Mutating a nanobody against a Thermoleophilaceae transcriptional regulator

The target is a predicted transcriptional regulator from Thermoleophilaceae, possibly just one domain of it: MAAPKKELDFSGELQNAVMAAVWELGEAKVDDVRNLLPRRRRPAYNTVQTVMNRLVERGLLKRTRQGNAYVYSAKLAEAEYLARTIQTRLAGASPSARRAVLVNLVGELESDDLDELARYANRIRRARGKAGS

The starting nanobody, numbered sequentially rather than by an antibody scheme, is: EVQLVESGGGLVQAGGSLRLSCVASGITISSHILAWYRQPPGNERDWVATISDRFINYADSVKGRFTVSRDNAKNTLYLQMNSLEPEDTATYYCWDNRYSIWGQGTLVTVSS

Computed backbone of the complex, before any changes:
Amino acid sequence: MAAPKKELDFSGELQNAVMAAVWELGEAKVDDVRNLLPRRRRPAYNTVQTVMNRLVERGLLKRTRQGNAYVYSAKLAEAEYLARTIQTRLAGASPSARRAVLVNLVGELESDDLDELARYANRIRRARGKAGS
Amino acid sequence: EVQLVESGGGLVQAGGSLRLSCVASGITISSHILAWYRQPPGNERDWVATISDRFINYADSVKGRFTVSRDNAKNTLYLQMNSLEPEDTATYYCWDNRYSIWGQGTLVTVSS
């Protein structure tokens, strides 16, 4: 019954594609970003502009005026952006469900990534121990 | 430990050149999106240049004067800065998009 979506939504593919384009371009106008989006489902200019302005409001992009147009750059790098997205998707889950998902994701890591995560976790534990002491 | 460490900054006369280096340790930066930013005294951090596997882009203010490159064998990002002007005075930072990490910065001062 429901018609398929004609364009990407803000919590899905379009938001991710816009962020990836801005990261790769460094600074970009709306059309620069739009031209890097997948041709098959490339949204209209105003749709991309709306997403980019929403990302500015959320602190993910920064914009400045250059002449008659805004130029956008990223305020967050890829790992920070992904962490926010994951946190948002997990926000409605119970604490036990969130932990189970995290355990499963850790189990899928390659050995080098797992070692890096372990080192980071130990650093955090150590810092918290010093602060709590 | 994952780190980016910039070097090569210093005092230079207008019209001069400097080459900045950013050495990554604890990660391999090949195929990453990497960038240089700069923060002039008392101002926000401004984008300078970005390098990826597909593109190299520059801010208009540095096009033709600055060249970004990388040496994957040395795990190092470079910024060659020519024809320096006093407005290029800033702390220069390298940035790795994949891991969301910044270097500690290297100061470039351009005197007239």
């Amino acid at each position: 019954m429901a018609a398929p979506k004609k364009e990407l939504d803000f919590s899905g593919e379009l938001q991710n594609a816009v962020m990836a384009a801005v990261w790769e371009l460094g600074e970009a106008k709306v059309d620069d970003v739009r031209n890097l989006l997948p041709r098959r489902r490339r949204p209209a200019y105003n749709t991309v502009q709306t997403v980019m302005n929403r990302l500015v409001e959320r602190g993910l992009l920064k914009r400045t005026r250059q002449g008659n147009a805004y130029v956008y750059s990223a305020k967050l790098a890829e790992a920070e952006y992904l962490a926010r997205t994951i946190q948002t998707r997990l926000a409605g889950a119970s604490p036990s469900a969130r932990r189970a998902v995290l355990v499963n994701l850790v189990g899928e890591l390659e050995s080098d990534d797992l070692d890096e995560l372990a080192r980071y976790a130990n650093r955090i534990r150590r810092a918290r121990g010093k602060a709590g002491s | 430990e994952v780190q980016l460490v910039e070097s090569g900054g210093g005092l230079v006369q207008a019209g001069g050149s400097l080459r900045l280096s950013c050495v990554a340790s604890g990660i391999t930066i090949s195929s990453h999106i990497l960038a240089w930013y700069r923060q002039p005294p008392g101002n926000e951090r401004d984008w300078v240049a970005t390098i990826s596997d597909r593109f190299i882009n520059y801010a208009d203010s540095v096009k033709g004067r600055f060249t970004v490159s990388r040496d994957n064998a040395k795990n190092t990002l470079y910024l060659q800065m020519n024809s320096l002007e006093p407005e290029d005075t800033a702390t220069y930072y390298c940035w790795d998009n994949r891991y969301s990490i910044w270097g500690q910065g290297t100061l470039v001062t351009v005197s007239s």

All structures and binding changes here are computed predictions, not experimental observations.

1. S31D+H32N changes two binder residues in CDR1, neither in steady contact with the target. Would this variant be a stronger or a weaker candidate than the starting design? Stronger, the model predicts, and it becomes the incumbent, the design that subsequent mutations build on. The new residues make no steady contact either, but binder Thr50 now meets target Glu24 and binder Phe55 reaches target Leu25. The benefit may be an indirect settling of CDR2, even though binder Asp53 moves near the like-charged Glu24.

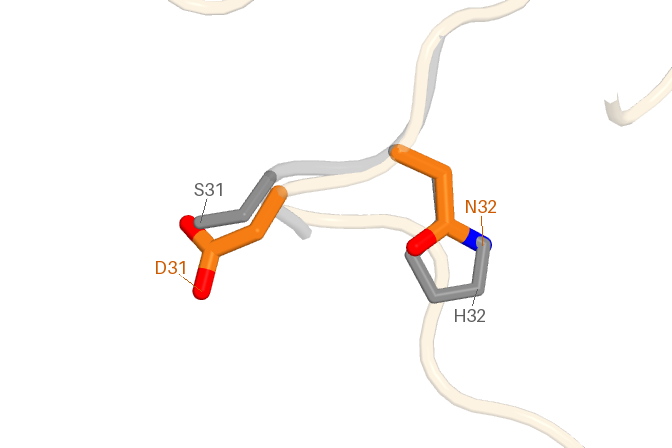
S31D+H32N with the old binder laid onto the new pose, old side chains gray and new ones orange; target residues, blue in close-ups, are too distant to appear. Dashes in these pictures mark polar contacts in a single prediction; the text counts only contacts that most of the models share.

2. S52K+R54G alters CDR2, where Ser52 hydrogen-bonds to target Glu24 and Arg54 forms a salt bridge with it. Is this a variant we would regret ordering? Probably, as predicted binding is far worse. The model cannot place it reliably on the target. Lysine preserves the positive charge, but probably cannot stand in for a short hydroxyl and an arginine positioned around one carboxylate.

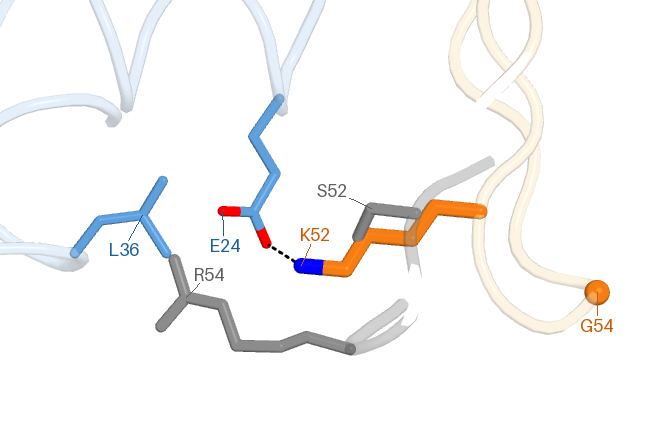
S52K+R54G, with target Glu24 and Leu36.

3. I33L+N97Y replaces Ile33 in CDR1, which rests against target Trp23 and Glu24, and Asn97 in CDR3, which touches target Trp23 and Ala77 and hydrogen-bonds to the Glu78 backbone. Do we lose affinity? Yes, a great deal by prediction, and no dependable binding arrangement emerges. Leucine's different branching or tyrosine's bulk could disturb the fit around Trp23, but the two effects cannot be separated.

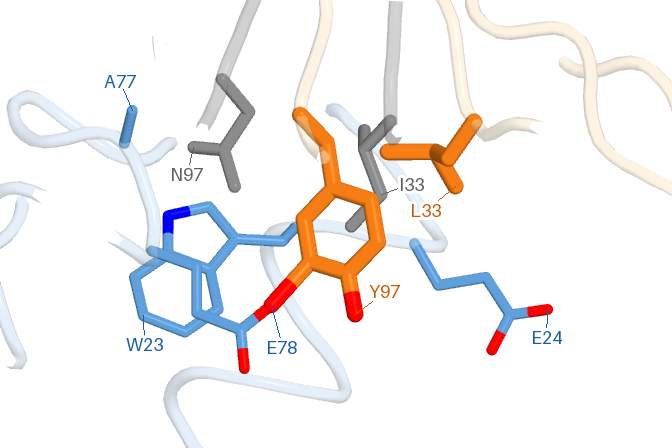
I33L+N97Y, with target Trp23, Glu24, Ala77 and Glu78.

4. W95F shrinks an aromatic residue in CDR3 that lies against target Ala77. Does it make a stronger or a weaker candidate? Stronger, according to the prediction, so it becomes the incumbent. Phe95 only grazes Ala77, and binder Asn97 loses one hydrogen bond to the target's Glu78 backbone. The contacts do not explain the gain, though a smaller ring might relieve crowding.

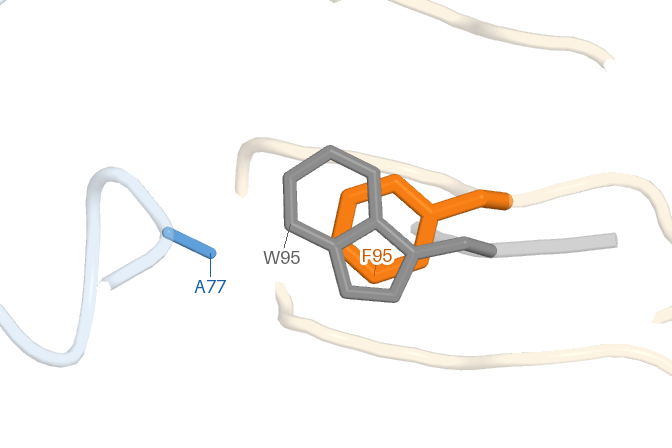
W95F, with target Ala77.

5. I33M puts a flexible, unbranched side chain where the binder's isoleucine meets target Trp23 and Glu24. Would we regret ordering it? Probably, since computed binding falls sharply and the model finds no convincing placement. This mutation comes alone, so position 33 itself is sensitive. Both residues are hydrophobic, which suggests that isoleucine's compact, branched shape matters.

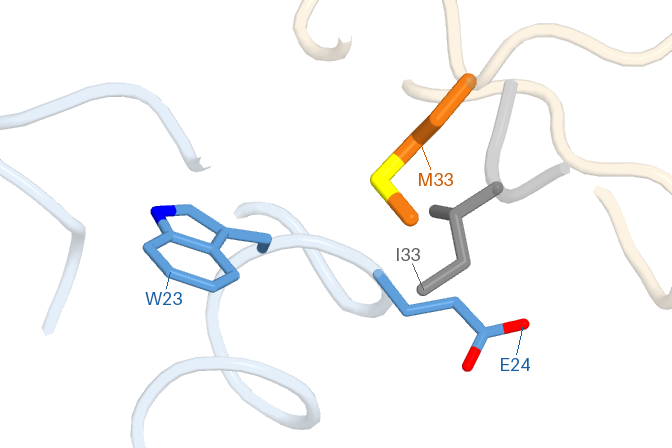
I33M, with target Trp23 and Glu24.

6. G26W+R98Y replaces the binder's Gly26 in CDR1, which brushes target Arg119, and Arg98 in CDR3, which has a salt bridge to target Glu78 and a backbone-to-backbone hydrogen bond with Ala79. Does affinity suffer? Yes, the expected loss is large. Trp26 lies against target Arg123 and hydrogen-bonds to it through the backbone, while Tyr98 keeps only a faint contact with Ala79. The new contact at the edge probably cannot make up for loosening CDR3.

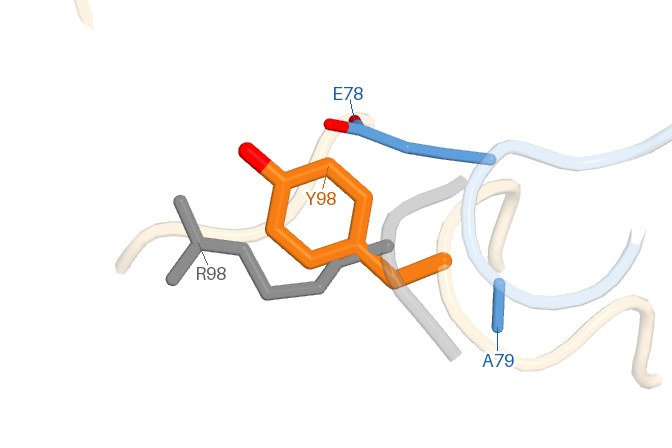
R98Y, with target Glu78 and Ala79.

7. S52R+Y99G changes Ser52, hydrogen-bonded to target Glu24, and Tyr99 in CDR3, which leans on target Glu116 and hydrogen-bonds to it. Is the candidate stronger or weaker? Far weaker in the model, with no trustworthy docking position. Both long, positive residues tried at 52 accompany a steep drop, hinting that there is little room beside Glu24. Glycine could also make CDR3 too flexible.

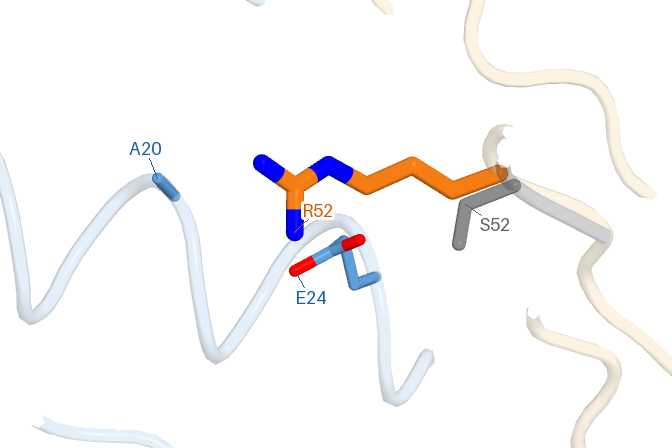
S52R laid onto the earlier design's pose, with target Ala20 and Glu24.

8. G26W+T50R again enlarges the binder's Gly26, near target Arg119, and replaces Thr50 in CDR2, which touches target Glu24. Would ordering this be a cause for regret? Probably, because predicted binding gets worse. Trp26 settles against Arg119, and Arg50 contacts the target's Gly26 without forming a salt bridge to Glu24. Binder Asn57 loses its hydrogen bond to the target's Leu25 backbone, and binder Ser100 shifts its bonding to the backbone of target Ala79 and Glu80. The larger residues may push the binder slightly out of position.

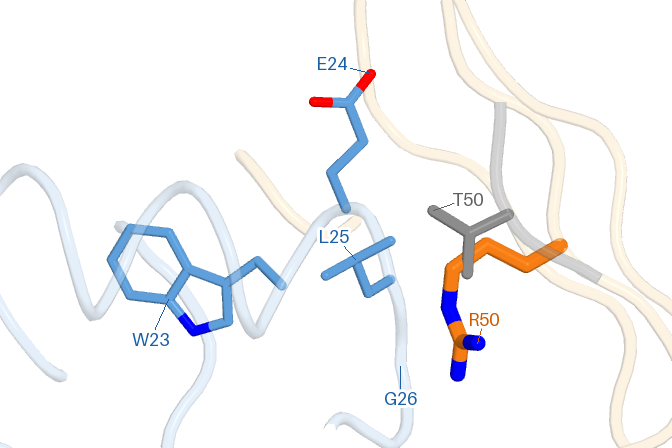
T50R, with target Trp23, Glu24, Leu25 and Gly26.

9. F55S removes a CDR2 ring that covers target Glu24, Leu25 and Leu36. Do we lose affinity? Yes, it is predicted to fall. Ser55 hydrogen-bonds to Glu24, and binder Asn57 gains a bond to that residue's backbone. However, position 55 no longer reaches either leucine, and binder Ile33, Thr50 and Ser52 lose their close fit against Glu24. Extra hydrogen bonds seem a poor exchange for nonpolar contact here.

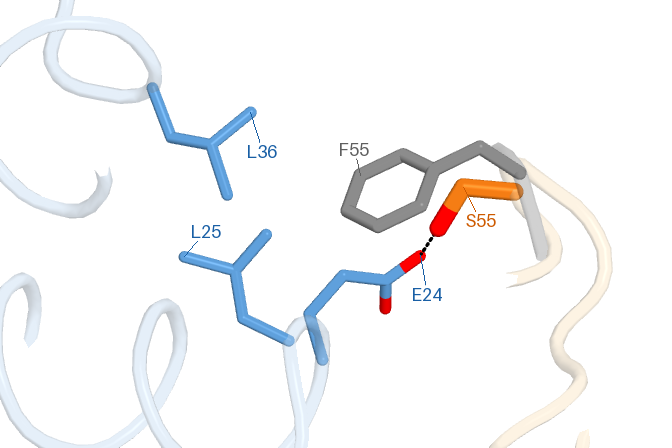
F55S, with target Glu24, Leu25 and Leu36.

10. R54Y+N97L replaces Arg54, the salt-bridge partner of target Glu24, and Asn97, which touches target Trp23 and Ala77 and pairs backbones with Glu78. Would this be a stronger or a weaker candidate? Much weaker, the computation says, and its position on the target is unresolved. Tyrosine cannot supply arginine's charge, and leucine lacks asparagine's polar amide. Either change, or both, could be responsible.

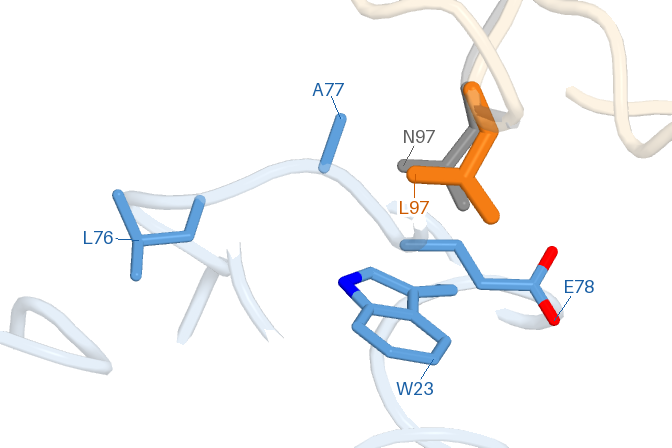
N97L laid onto the earlier design's pose, with target Trp23, Leu76, Ala77 and Glu78.

11. F55W+S100W enlarges Phe55, which sits over target Glu24, Leu25 and Leu36, and Ser100 in CDR3, which hydrogen-bonds to target Glu80. Would we be sorry to have ordered it? Probably, for modelled binding is far poorer and no reliable complex forms in the prediction. Tryptophan may be too large at either site, and at 100 it also removes a hydroxyl suited to a carboxylate.

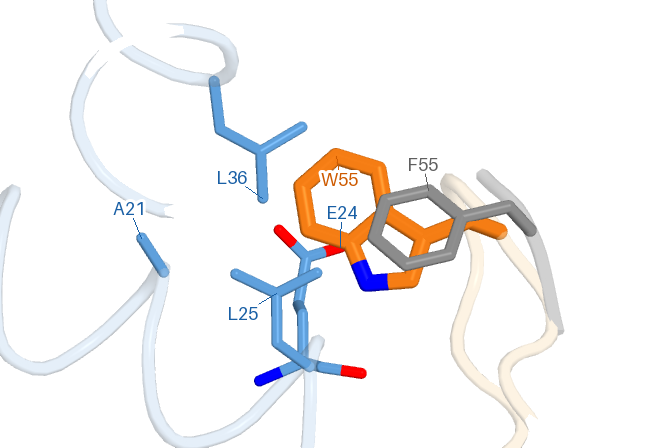
F55W laid onto the earlier design's pose, with target Ala21, Glu24, Leu25 and Leu36.

12. I33Y+F95Y puts tyrosines in place of Ile33, against target Trp23 and Glu24, and Phe95, in light contact with target Ala77. Does this cost affinity? Yes, the model expects a drop. Both tyrosines keep their predecessors' contacts, but binder Asn97 loses touch with Ala77 and binder Ser100 fits less closely against target Glu80. Added bulk may nudge CDR3 away. Size alone cannot explain position 33, though, since the smaller methionine fared worse.

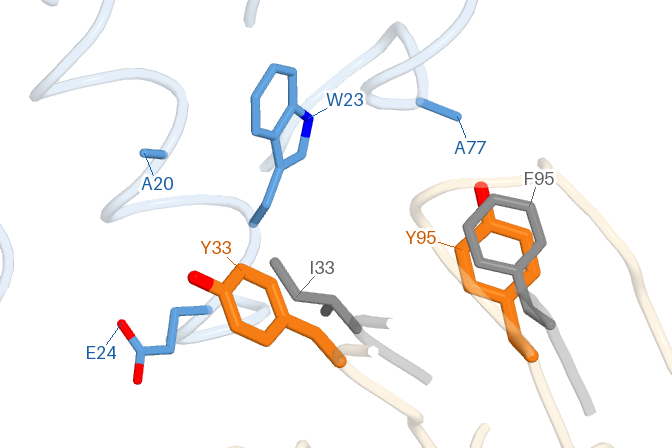
I33Y+F95Y, with target Ala20, Trp23, Glu24 and Ala77.

13. R54M+N57M changes two CDR2 residues: Arg54, salt-bridged to target Glu24, and Asn57, hydrogen-bonded to the target's Leu25 backbone. Is the result a stronger or a weaker candidate? Far weaker by prediction, with no settled orientation on the target. Methionine offers neither a charge nor a side-chain hydrogen-bond donor, so CDR2 probably loses two polar anchors at once.

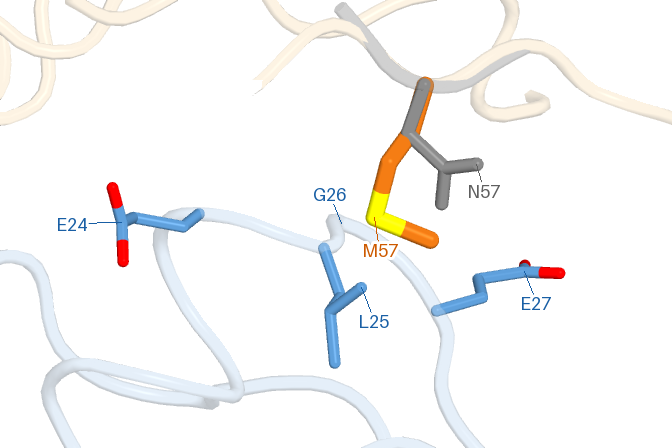
N57M laid onto the earlier design's pose, with target Glu24, Leu25, Gly26 and Glu27.

14. R54Y+Y99F exchanges the arginine paired with target Glu24 and removes the hydroxyl from Tyr99, which hydrogen-bonds to target Glu116. Is this an order we would regret? Probably, as expected binding is much worse. Tyr54 makes only slight contact with Glu24, and Phe99 leaves Glu116 and skims target Ala79. Binder Thr50 and Ser52 loosen from Glu24, as does binder Phe55 from target Leu25. This suggests that Arg54 helps seat all of CDR2, although it is never mutated alone.

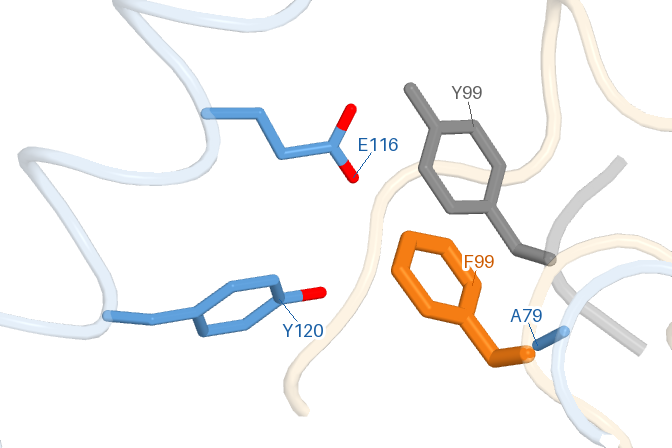
Y99F, with target Ala79, Glu116 and Tyr120.

15. R98K keeps the charge of the binder residue that forms a salt bridge with target Glu78 and a backbone hydrogen bond with Ala79. Do we give up affinity? No, predicted affinity is about the same, and the incumbent keeps its place and its arginine. Lys98 loses the salt bridge but retains the backbone bond. The tyrosine tried earlier lost both, so the backbone pairing may matter more.

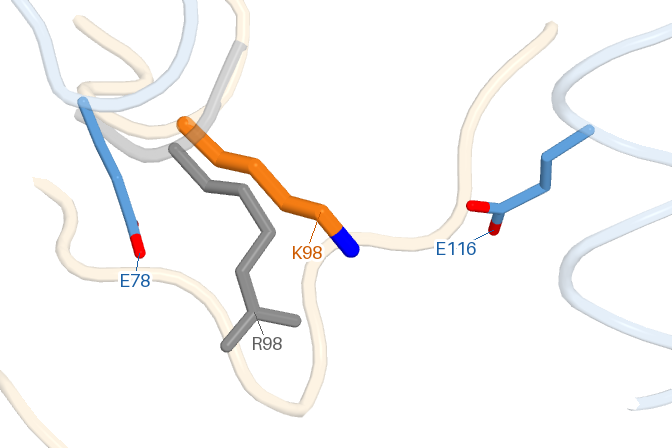
R98K, with target Glu78 and Glu116.

16. F55V+Y99I substitutes branched aliphatic residues for Phe55, over target Glu24, Leu25 and Leu36, and Tyr99, bonded to target Glu116. Would this be a stronger or a weaker candidate? Stronger, the model indicates, and it becomes the incumbent. Val55 still touches Glu24 and Leu25, while Ile99 gives up Glu116 and just reaches target Ala79. Binder Arg54 now lies against Glu24 and hydrogen-bonds to the Leu36 backbone, and binder Asn57 adds a bond to the target's Glu27 backbone, although binder Asn97 loses contact with target Ala77. Valine may let CDR2 sit closer while keeping the nonpolar contact that serine lacked, but neither mutation is tested alone.

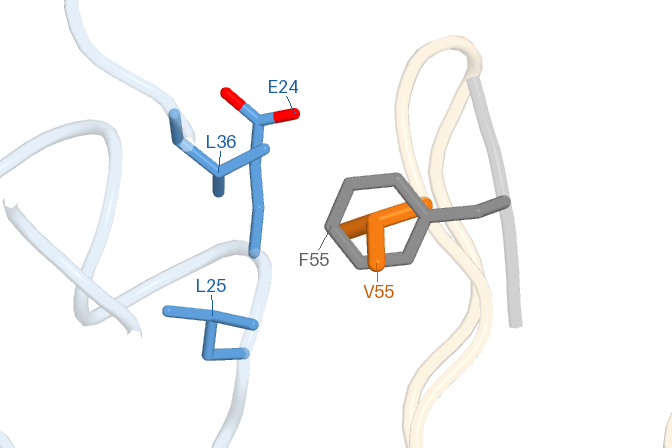
F55V, with target Glu24, Leu25 and Leu36.

The best design carries S31D+H32N+F55V+W95F+Y99I. It is predicted to bind far better than the starting nanobody, with moderate confidence in the modelled interface. Its sequence is: EVQLVESGGGLVQAGGSLRLSCVASGITISDNILAWYRQPPGNERDWVATISDRVINYADSVKGRFTVSRDNAKNTLYLQMNSLEPEDTATYYCFDNRISIWGQGTLVTVSS

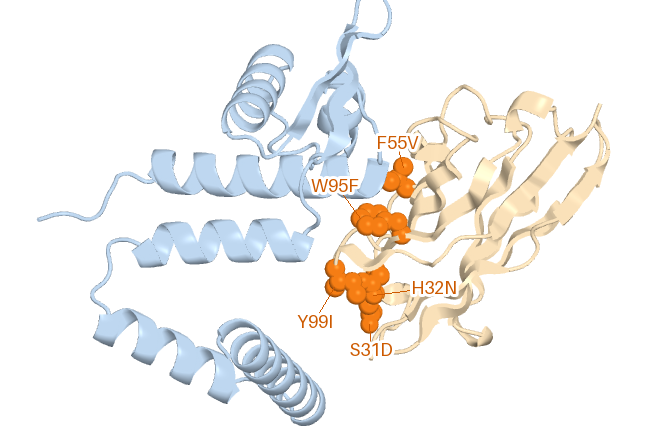
The final complex, with the target pale blue, the binder pale orange and the side chains that differ from the start as orange spheres.

The predictions favor a binder that surrounds the target's helical Glu24 and its neighbors. Binder Ser52 supplies a small hydrogen-bonding side chain, Arg54 a positive charge, and Thr50 and Ile33 compact contacts, with Ile33 also meeting target Trp23. Position 55 appears to want a nonpolar side chain of modest size against target Leu25. Binder Asn57 bonds to the nearby target backbone, and framework Trp47 covers target Gly26 and Glu27.

At the second patch, target Glu78 to Glu80, the predictions favor backbone pairing through binder Asn97 and either arginine or lysine at 98, with a small polar Ser100 beside Glu80. Phenylalanine is preferred to tryptophan at binder position 95, and contact with target Glu116 appears dispensable.

They disfavor replacing binder Ile33 or Arg54, putting long positive residues at 50 or 52, serine at 55, tryptophan at 26, 55 or 100, and hydrophobic residues at 57 or 97. Apart from I33M and F55S, these cautions rest on paired mutations, so the blame on any one position remains an inference.